# Designing a minibinder for a bacterial phosphoesterase

The target is a bacterial phosphoesterase: MTANGKAEQSARIGVISDTHGILHPAVPDWFQAVRRIVHAGDIGHPDILVALGRLAPVTAVRGNMDSGTWATALPVMEFVEFQSLRLCVLHDRDRLDFEPRRAGIDAVVSGHTHRPHLSDEDGVLFINPGSASDPRHRHPPTVALLEVVDGHFSARLIELDPRI

The starting minibinder is: MLRLLSEASRGKPRSVNLMTVRLSDGSVRDIAVYIYRDGSLRIEGMTREEAEEFLAKRADIYAEYLF

Modelled complex:
Amino acid sequence: MTANGKAEQSARIGVISDTHGILHPAVPDWFQAVRRIVHAGDIGHPDILVALGRLAPVTAVRGNMDSGTWATALPVMEFVEFQSLRLCVLHDRDRLDFEPRRAGIDAVVSGHTHRPHLSDEDGVLFINPGSASDPRHRHPPTVALLEVVDGHFSARLIELDPRI
Amino acid sequence: MLRLLSEASRGKPRSVNLMTVRLSDGSVRDIAVYIYRDGSLRIEGMTREEAEEFLAKRADIYAEYLF
């Protein structure tokens, strides 16, 4: 199932993290109809951002493994407004230093742990898309798709083919 | 230690992972993984045998959440 079948009724955000220098070949197909891409850090190489940018506008933050001149231009935290809802992006969720609900944040995207996870905490959707490359080959690589349904963020985790 | 539940006889889950996953035969399946505070799991969208294989291949992910 491609994302194209739902684009008209619900615009989507592609959510990806911890690529560590490898863009999984299935990502373009899963992200082909998204209106925005969010990368939660540990990008690994600037070519990842170029490739994602060919699919949709990219918002990216710096992860703890991102170094070099290209990475110093990336913010540690970023905010995205999408269909009247607000998204906060940072690499390590443990570094979140404010209460997102009070700040009008509807979802928080993070990475770092490589653990794909969704939770609703006090009306805020927390999303970790996992690692899109899984460089340690311990479990399938993953991304996420995020959409707005009836005024709320809704997300789904997507496993990619473990063979890269 | 992961405990796979057959029914949702507990309170509210700590988290729910809506997922599109790949089975060992290459097929793709939509599931929901319910994670409870006591470390137990319930998976909708799989047989018990499929769920056991799924968890065995991802034990590090779910064990880390629970322990």
């Amino acid at each position: 199932m491609t994302a194209n079948g739902k684009a008209e009724q619900s615009a989507r955000i592609g959510v990806i993290s911890d690529t560590h220098g490898i863009l999984h070949p299935a990502v373009p197909d899963w992200f082909q109809a998204v209106r925005r891409i969010v990368h939660a850090g540990d990008i690994g190489h600037p070519d990842i951002l170029v490739a994602l940018g060919r699919l949709a506008p990219v918002t990216a933050v710096r992860g703890n493994m991102d170094s070099g001149t290209w990475a110093t231009a990336l913010p540690v935290m970023e905010f995205v407004e999408f269909q009247s809802l607000r998204l906060c992006v940072l690499h390590d969720r443990d570094r979140l230093d404010f209460e997102p609900r009070r700040a009008g944040i509807d979802a928080v995207v993070s990475g770092h742990t490589h653990r794909p996870h969704l939770s609703d905490e006090d009306g805020v959707l927390f999303i970790n898309p996992g690692s899109a490359s899984d460089p340690r080959h311990r479990h399938p690589p993953t991304v996420a798709l995020l959409e707005v349904v009836d005024g709320h963020f809704s997300a789904r985790l997507i496993e990619l083919d473990p063979r890269i | 230690m992961l405990r796979l539940l057959s029914e949702a006889s507990r309170g509210k889950p700590r988290s729910v992972n809506l997922m599109t996953v790949r089975l060992s035969d290459g097929s793709v399946r939509d599931i929901a993984v319910y994670i409870y505070r006591d470390g137990s799991l319930r998976i909708e969208g799989m047989t018990r045998e499929e769920a056991e294989e799924f968890l065995a291949k991802r034990a590090d992910i779910y064990a880390e959440y629970l322990f």

All structures and binding effects here are model predictions, and experiments might show something different.

## S15→E + R58→K

In the presence of S15→E + R58→K, predicted binding appears diminished relative to the starting design, which remains the template, the best design so far. Binder S15, in the first strand, rests against target S119, whereas glutamate only grazes that area. In the binder's helix, lysine keeps R58's salt bridge to target E159 but loses its contact with H139 and P140. Either substitution could be responsible.

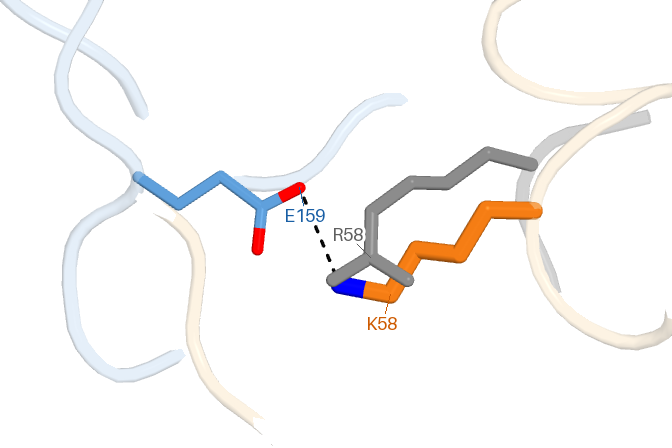
R58→K near target E159, with the old binder overlaid on the new pose; old side chains are gray, new ones orange and target residues blue. Dashes in these pictures mark polar contacts in a single prediction; the description keeps to bonds found in a majority of the models.

## D30→K + Y65→W

With D30→K + Y65→W applied, binding is presumably much reduced, and the model cannot place the binder reliably. Binder D30, in the second strand, forms a salt bridge with target R156, so lysine would bring like charges together. That is a plausible cause, though tryptophan may also matter at helix position 65, where tyrosine has no stable target contact in this template.

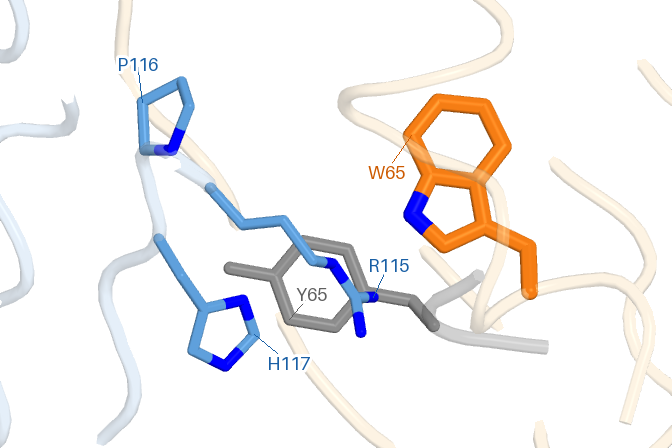
Y65→W overlaid on the template's pose, beside target R115, P116 and H117.

## R22→L + F67→R

According to the prediction, the R22→L + F67→R variant binds better than the template, and it becomes the new template. Binder L22 keeps the backbone hydrogen bond to target E159 and the contact with D161, while giving up arginine's packing against E159 and L160. Neither residue at position 67 touches the target steadily. Elsewhere, binder D60 gains a hydrogen bond to the backbone of target R138. The contacts do not reveal which substitution helps.

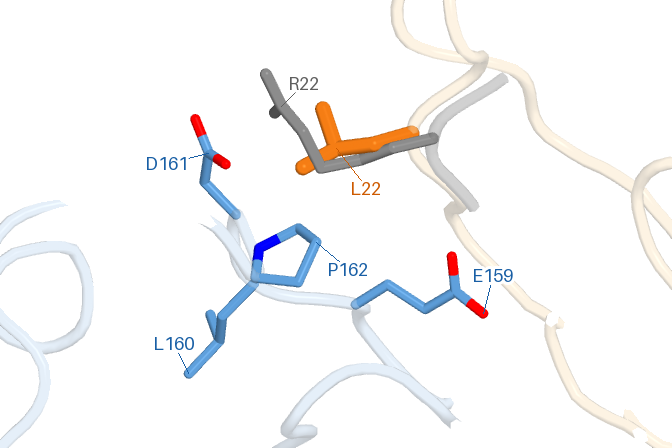
R22→L beside target E159, L160, D161 and P162.

## L18→E

The predicted outcome of L18→E is an improvement, and the substitution is carried forward. Binder position 18 pairs with target L157 through backbone hydrogen bonding, which persists. Leucine merely lies against target R156, while glutamate forms a salt bridge with it. Matching this charge likely outweighs the packing lost at binder S15, N17 and R58.

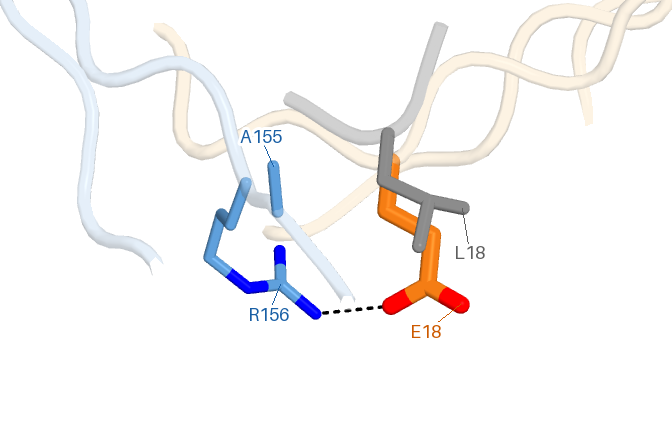
L18→E beside target A155 and R156.

## R58→H

Against the target, the R58→H form is predicted to perform worse than the template. Histidine lies against target H139 and P140 and hydrogen-bonds to E159, but arginine's salt bridge is gone. A shorter, mostly neutral side chain is probably a weaker partner for that carboxylate.

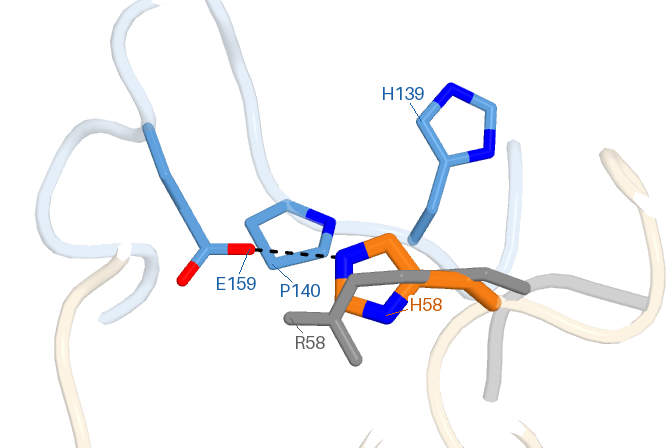
R58→H with target H139, P140 and E159.

## R58→N

In the presence of R58→N, predicted binding appears greatly diminished. Asparagine loses the link to target E159 and only brushes H139 and P140. Binder K57 takes over the salt bridge without rescuing the result. Position 58 seems to need both reach and positive charge, which arginine combines with a flat surface for packing.

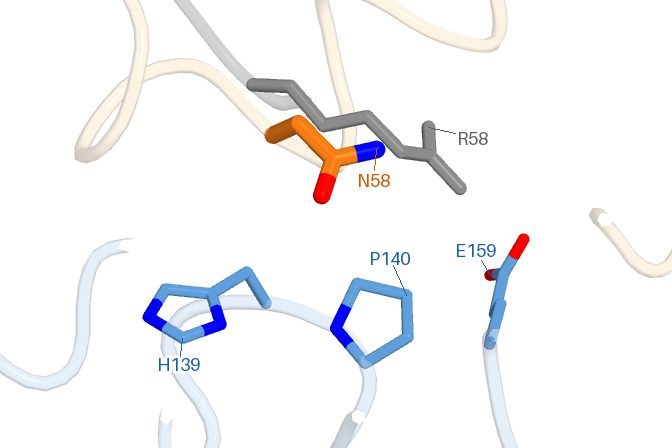
R58→N with target H139, P140 and E159.

## I31→N + D60→H

With I31→N + D60→H applied, binding is presumably far weaker, and no dependable pose emerges. In the template, binder I31 makes only marginal contact with target R156, and D60 sits against target H137. The variant removes a hydrophobic strand residue and a helix charge together, so their effects cannot be separated.

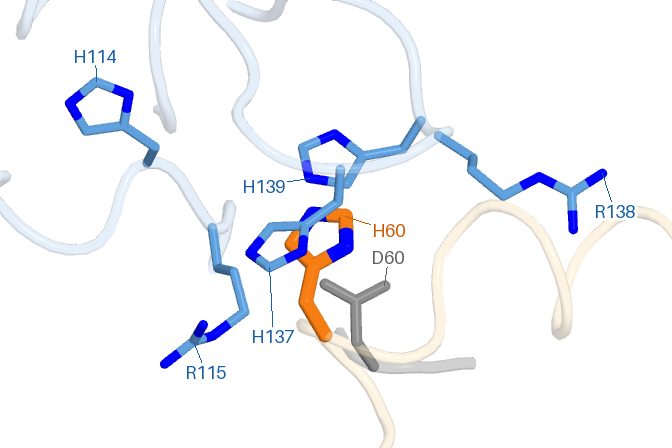
D60→H overlaid on the template's pose, near target H114, R115, H137, R138 and H139.

## D60→P

According to the prediction, the D60→P variant binds far worse than the template. Proline loses aspartate's contact with target H137, and neighboring binder I61 no longer reaches target P116. Proline lacks a backbone NH and may distort the helix, while also removing a negative charge near the target's arginine-bearing loops.

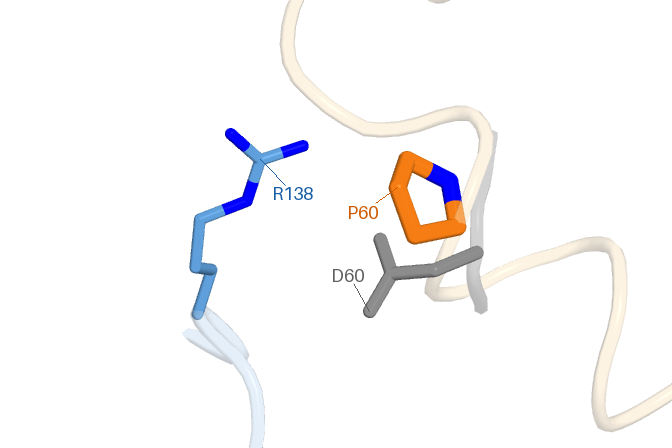
D60→P near target R138, with the old binder overlaid on the new pose.

## N17→S

The predicted outcome of N17→S is a loss. Serine preserves this binder position's hydrogen bond to the backbone of target L118 and also nestles against that residue. Further along the strand, however, binder M19 loses contact with target E159, and T20 with W30. The smaller residue may subtly reseat the strand, though new contacts elsewhere leave the explanation uncertain.

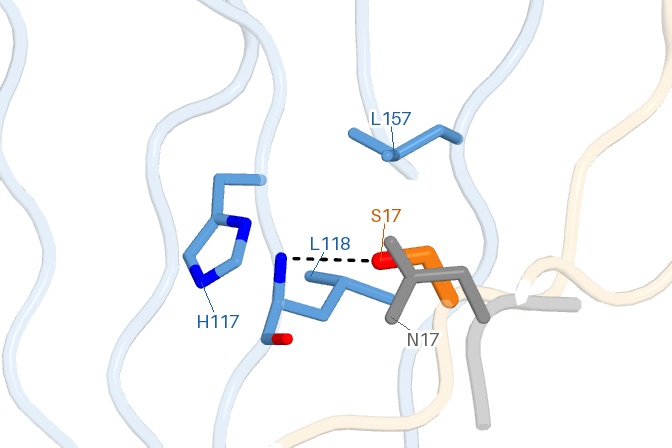
N17→S with target H117, L118 and L157.

## D60→K

Against the target, the D60→K form is predicted to perform far worse than the template. Where aspartate touches target H137, lysine puts a positive charge close to target R138. Binder L22 also loses its backbone hydrogen bond to target E159. Repulsion is a likely contributor, and every replacement so far suggests that a small acidic residue suits this spot.

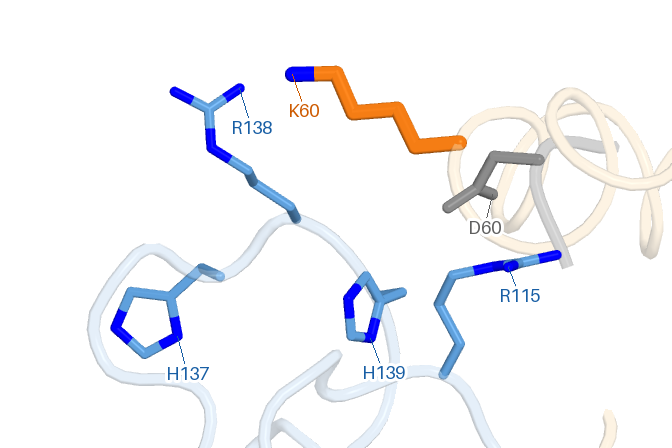
D60→K among target R115, H137, R138 and H139.

## F54→L

In the presence of F54→L, predicted binding appears sharply diminished. Binder F54, in the helix, scarcely reaches target E159, and leucine makes no stable target contact. So small a change in contacts does not explain the loss. The ring may instead support the binder's own fold.

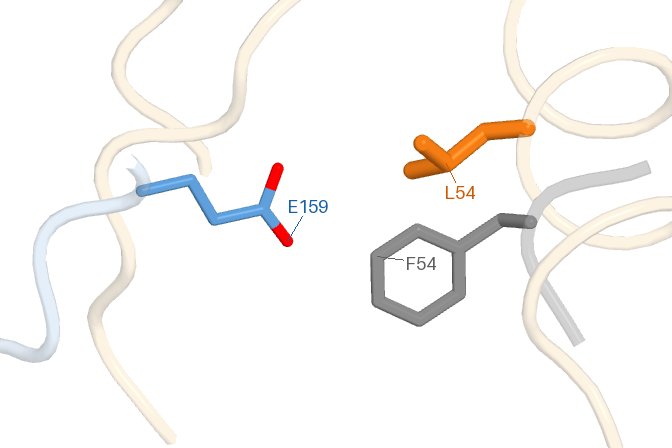
F54→L near target E159.

## D30→E + Y65→N

With D30→E + Y65→N applied, binding is presumably reduced. Glutamate keeps the charge of binder D30 but not its salt bridge to target R156, suggesting that geometry matters too. In the current template, binder Y65 lies against target H117 and hydrogen-bonds to the L118 backbone, and the shorter asparagine does neither. Both losses may contribute.

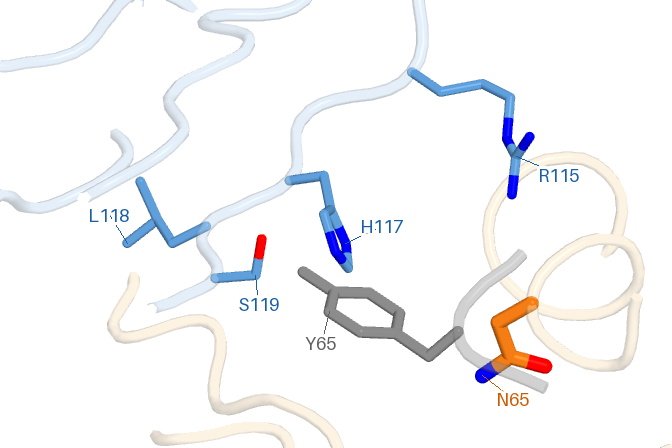
Y65→N near target R115, H117, L118 and S119.

## V21→Y + L22→M

According to the prediction, the V21→Y + L22→M variant binds far worse than the template, with no trustworthy pose. Binder V21 sits against target E159, while L22 bonds to E159 through its backbone and touches D161. A bulky tyrosine might crowd this end of the paired strands, but methionine's part is unknown.

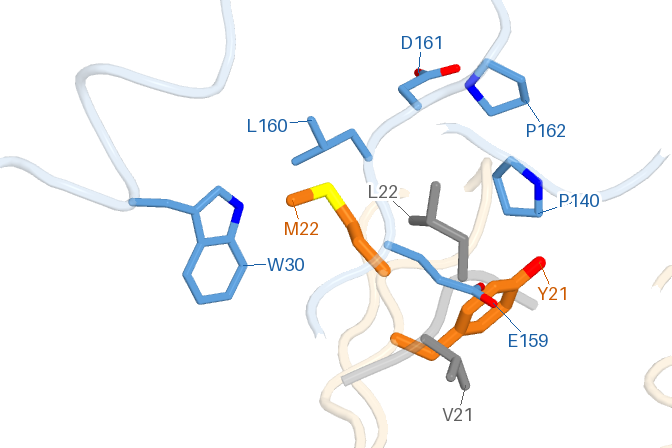
V21→Y + L22→M overlaid on the template's pose, near target W30, P140 and E159 through P162.

## M19→H + K57→W

The predicted outcome of M19→H + K57→W is a large loss, leaving the binder's placement uncertain. Binder M19 hydrogen-bonds through its backbone to target R156 and lies across L157 and E159, whereas K57 only skims target R138 and H139. Histidine may fit less well than flexible methionine, or tryptophan may crowd the loop.

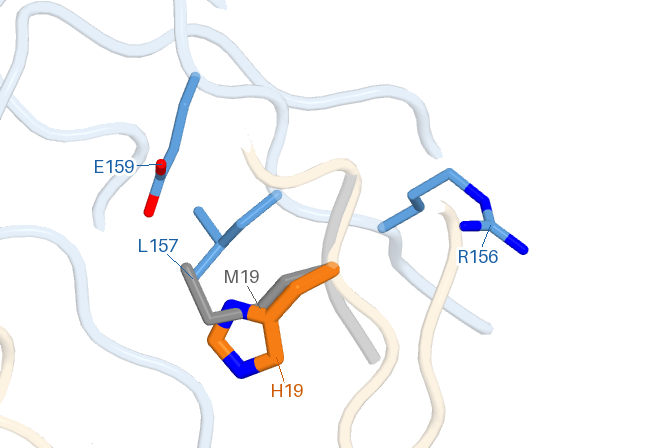
M19→H near target R156, L157 and E159.

## N17→S + E64→D

Against the target, the N17→S + E64→D form is predicted to perform far worse than the template. This time binder S17 touches target L118 without the hydrogen bond. Binder D64 retains the salt bridge to target R115 but loses glutamate's packing against it. Since N17→S alone costs less, shortening residue 64 probably adds to the damage.

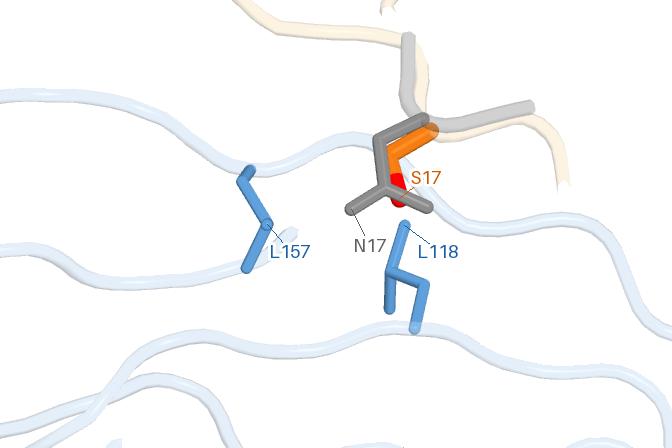
N17→S beside target L118 and L157.

## T20→I + D60→F

In the presence of T20→I + D60→F, predicted binding appears greatly diminished, and the model settles on no reliable pose. Binder T20 pairs with the backbone of target L157 and E159, touches W30 and hydrogen-bonds to R156. Isoleucine has no hydroxyl to offer there. However, phenylalanine replaces D60 beside target H137, and other substitutions at 60 are very costly even alone, so the effect of T20→I remains unclear.

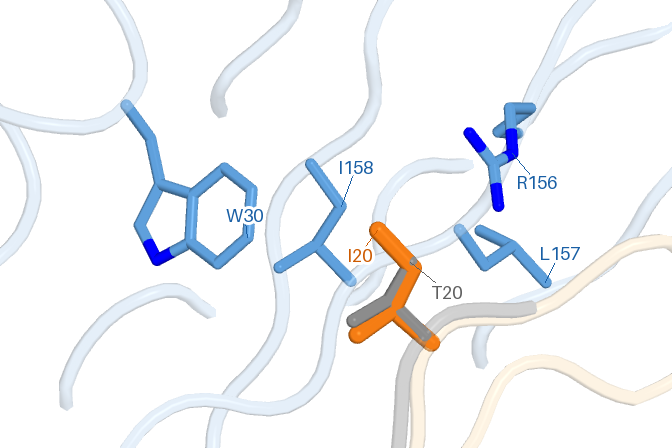
T20→I overlaid on the template's pose, near target W30, R156, L157 and I158.

## M19→Y

With M19→Y applied, binding is presumably much reduced. Tyrosine still lies against target L157 and E159, but the backbone hydrogen bonds from binder position 19 to R156 and from L22 to E159 both disappear. The rigid ring probably disturbs the fit between the strands.

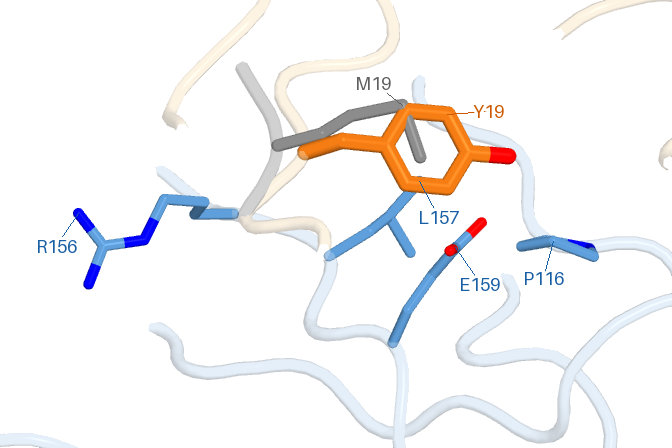
M19→Y among target P116, R156, L157 and E159.

## M19→S + D30→E

According to the prediction, the M19→S + D30→E variant binds far worse than the template, and its pose is unresolved. Serine is probably too small to cover target L157 and E159 as binder M19 does. D30→E may again cost the salt bridge to target R156, so neither substitution can be singled out.

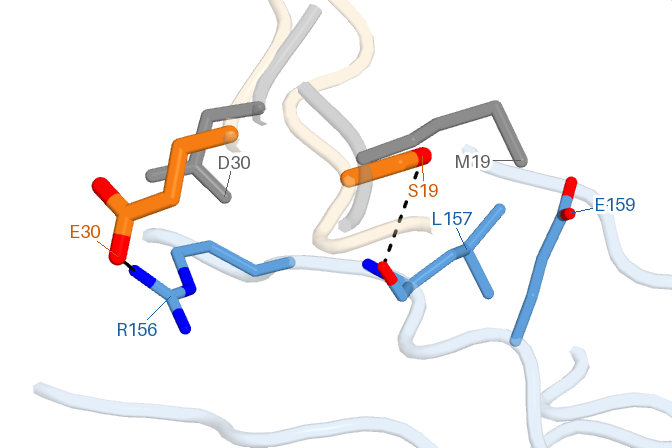
M19→S + D30→E overlaid on the template's pose, near target R156, L157 and E159.

## What the predictions favor

The best design carries R22→L + F67→R and L18→E. It is predicted to bind far better than the start, with a confidently modelled interface.

Its sequence is: MLRLLSEASRGKPRSVNEMTVLLSDGSVRDIAVYIYRDGSLRIEGMTREEAEEFLAKRADIYAEYLR

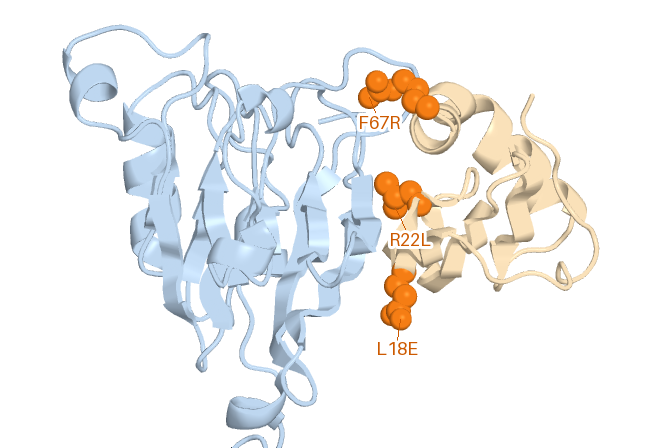
The final complex, with the target pale blue, the binder pale orange and side chains that differ from the start as orange spheres.

The predictions favor a binder strand, residues 18 to 22, paired with the target's R156 to E159 strand. Along it, they favor glutamate at 18, flexible hydrophobic methionine at 19, and N17 bonded to the backbone of target L118. Small, branched T20 and V21 are worth keeping, although they are only tested in paired substitutions, as is the L22 that is carried forward.

The favored charges complement the target: binder E18 and D30 meet R156, R58 meets E159, and E64 meets R115. On the binder's helix, position 60 favors aspartate near target H137 and R138, I61 covers P116 and H139, and Y65 reaches H117 and L118. F54 appears important despite little direct contact.

The predictions argue against positive charge facing the target's arginines, proline at 60, rings or very small residues at 19, and shorter side chains at 17, 58 and probably 64. Keeping a charge while changing its reach may not be enough.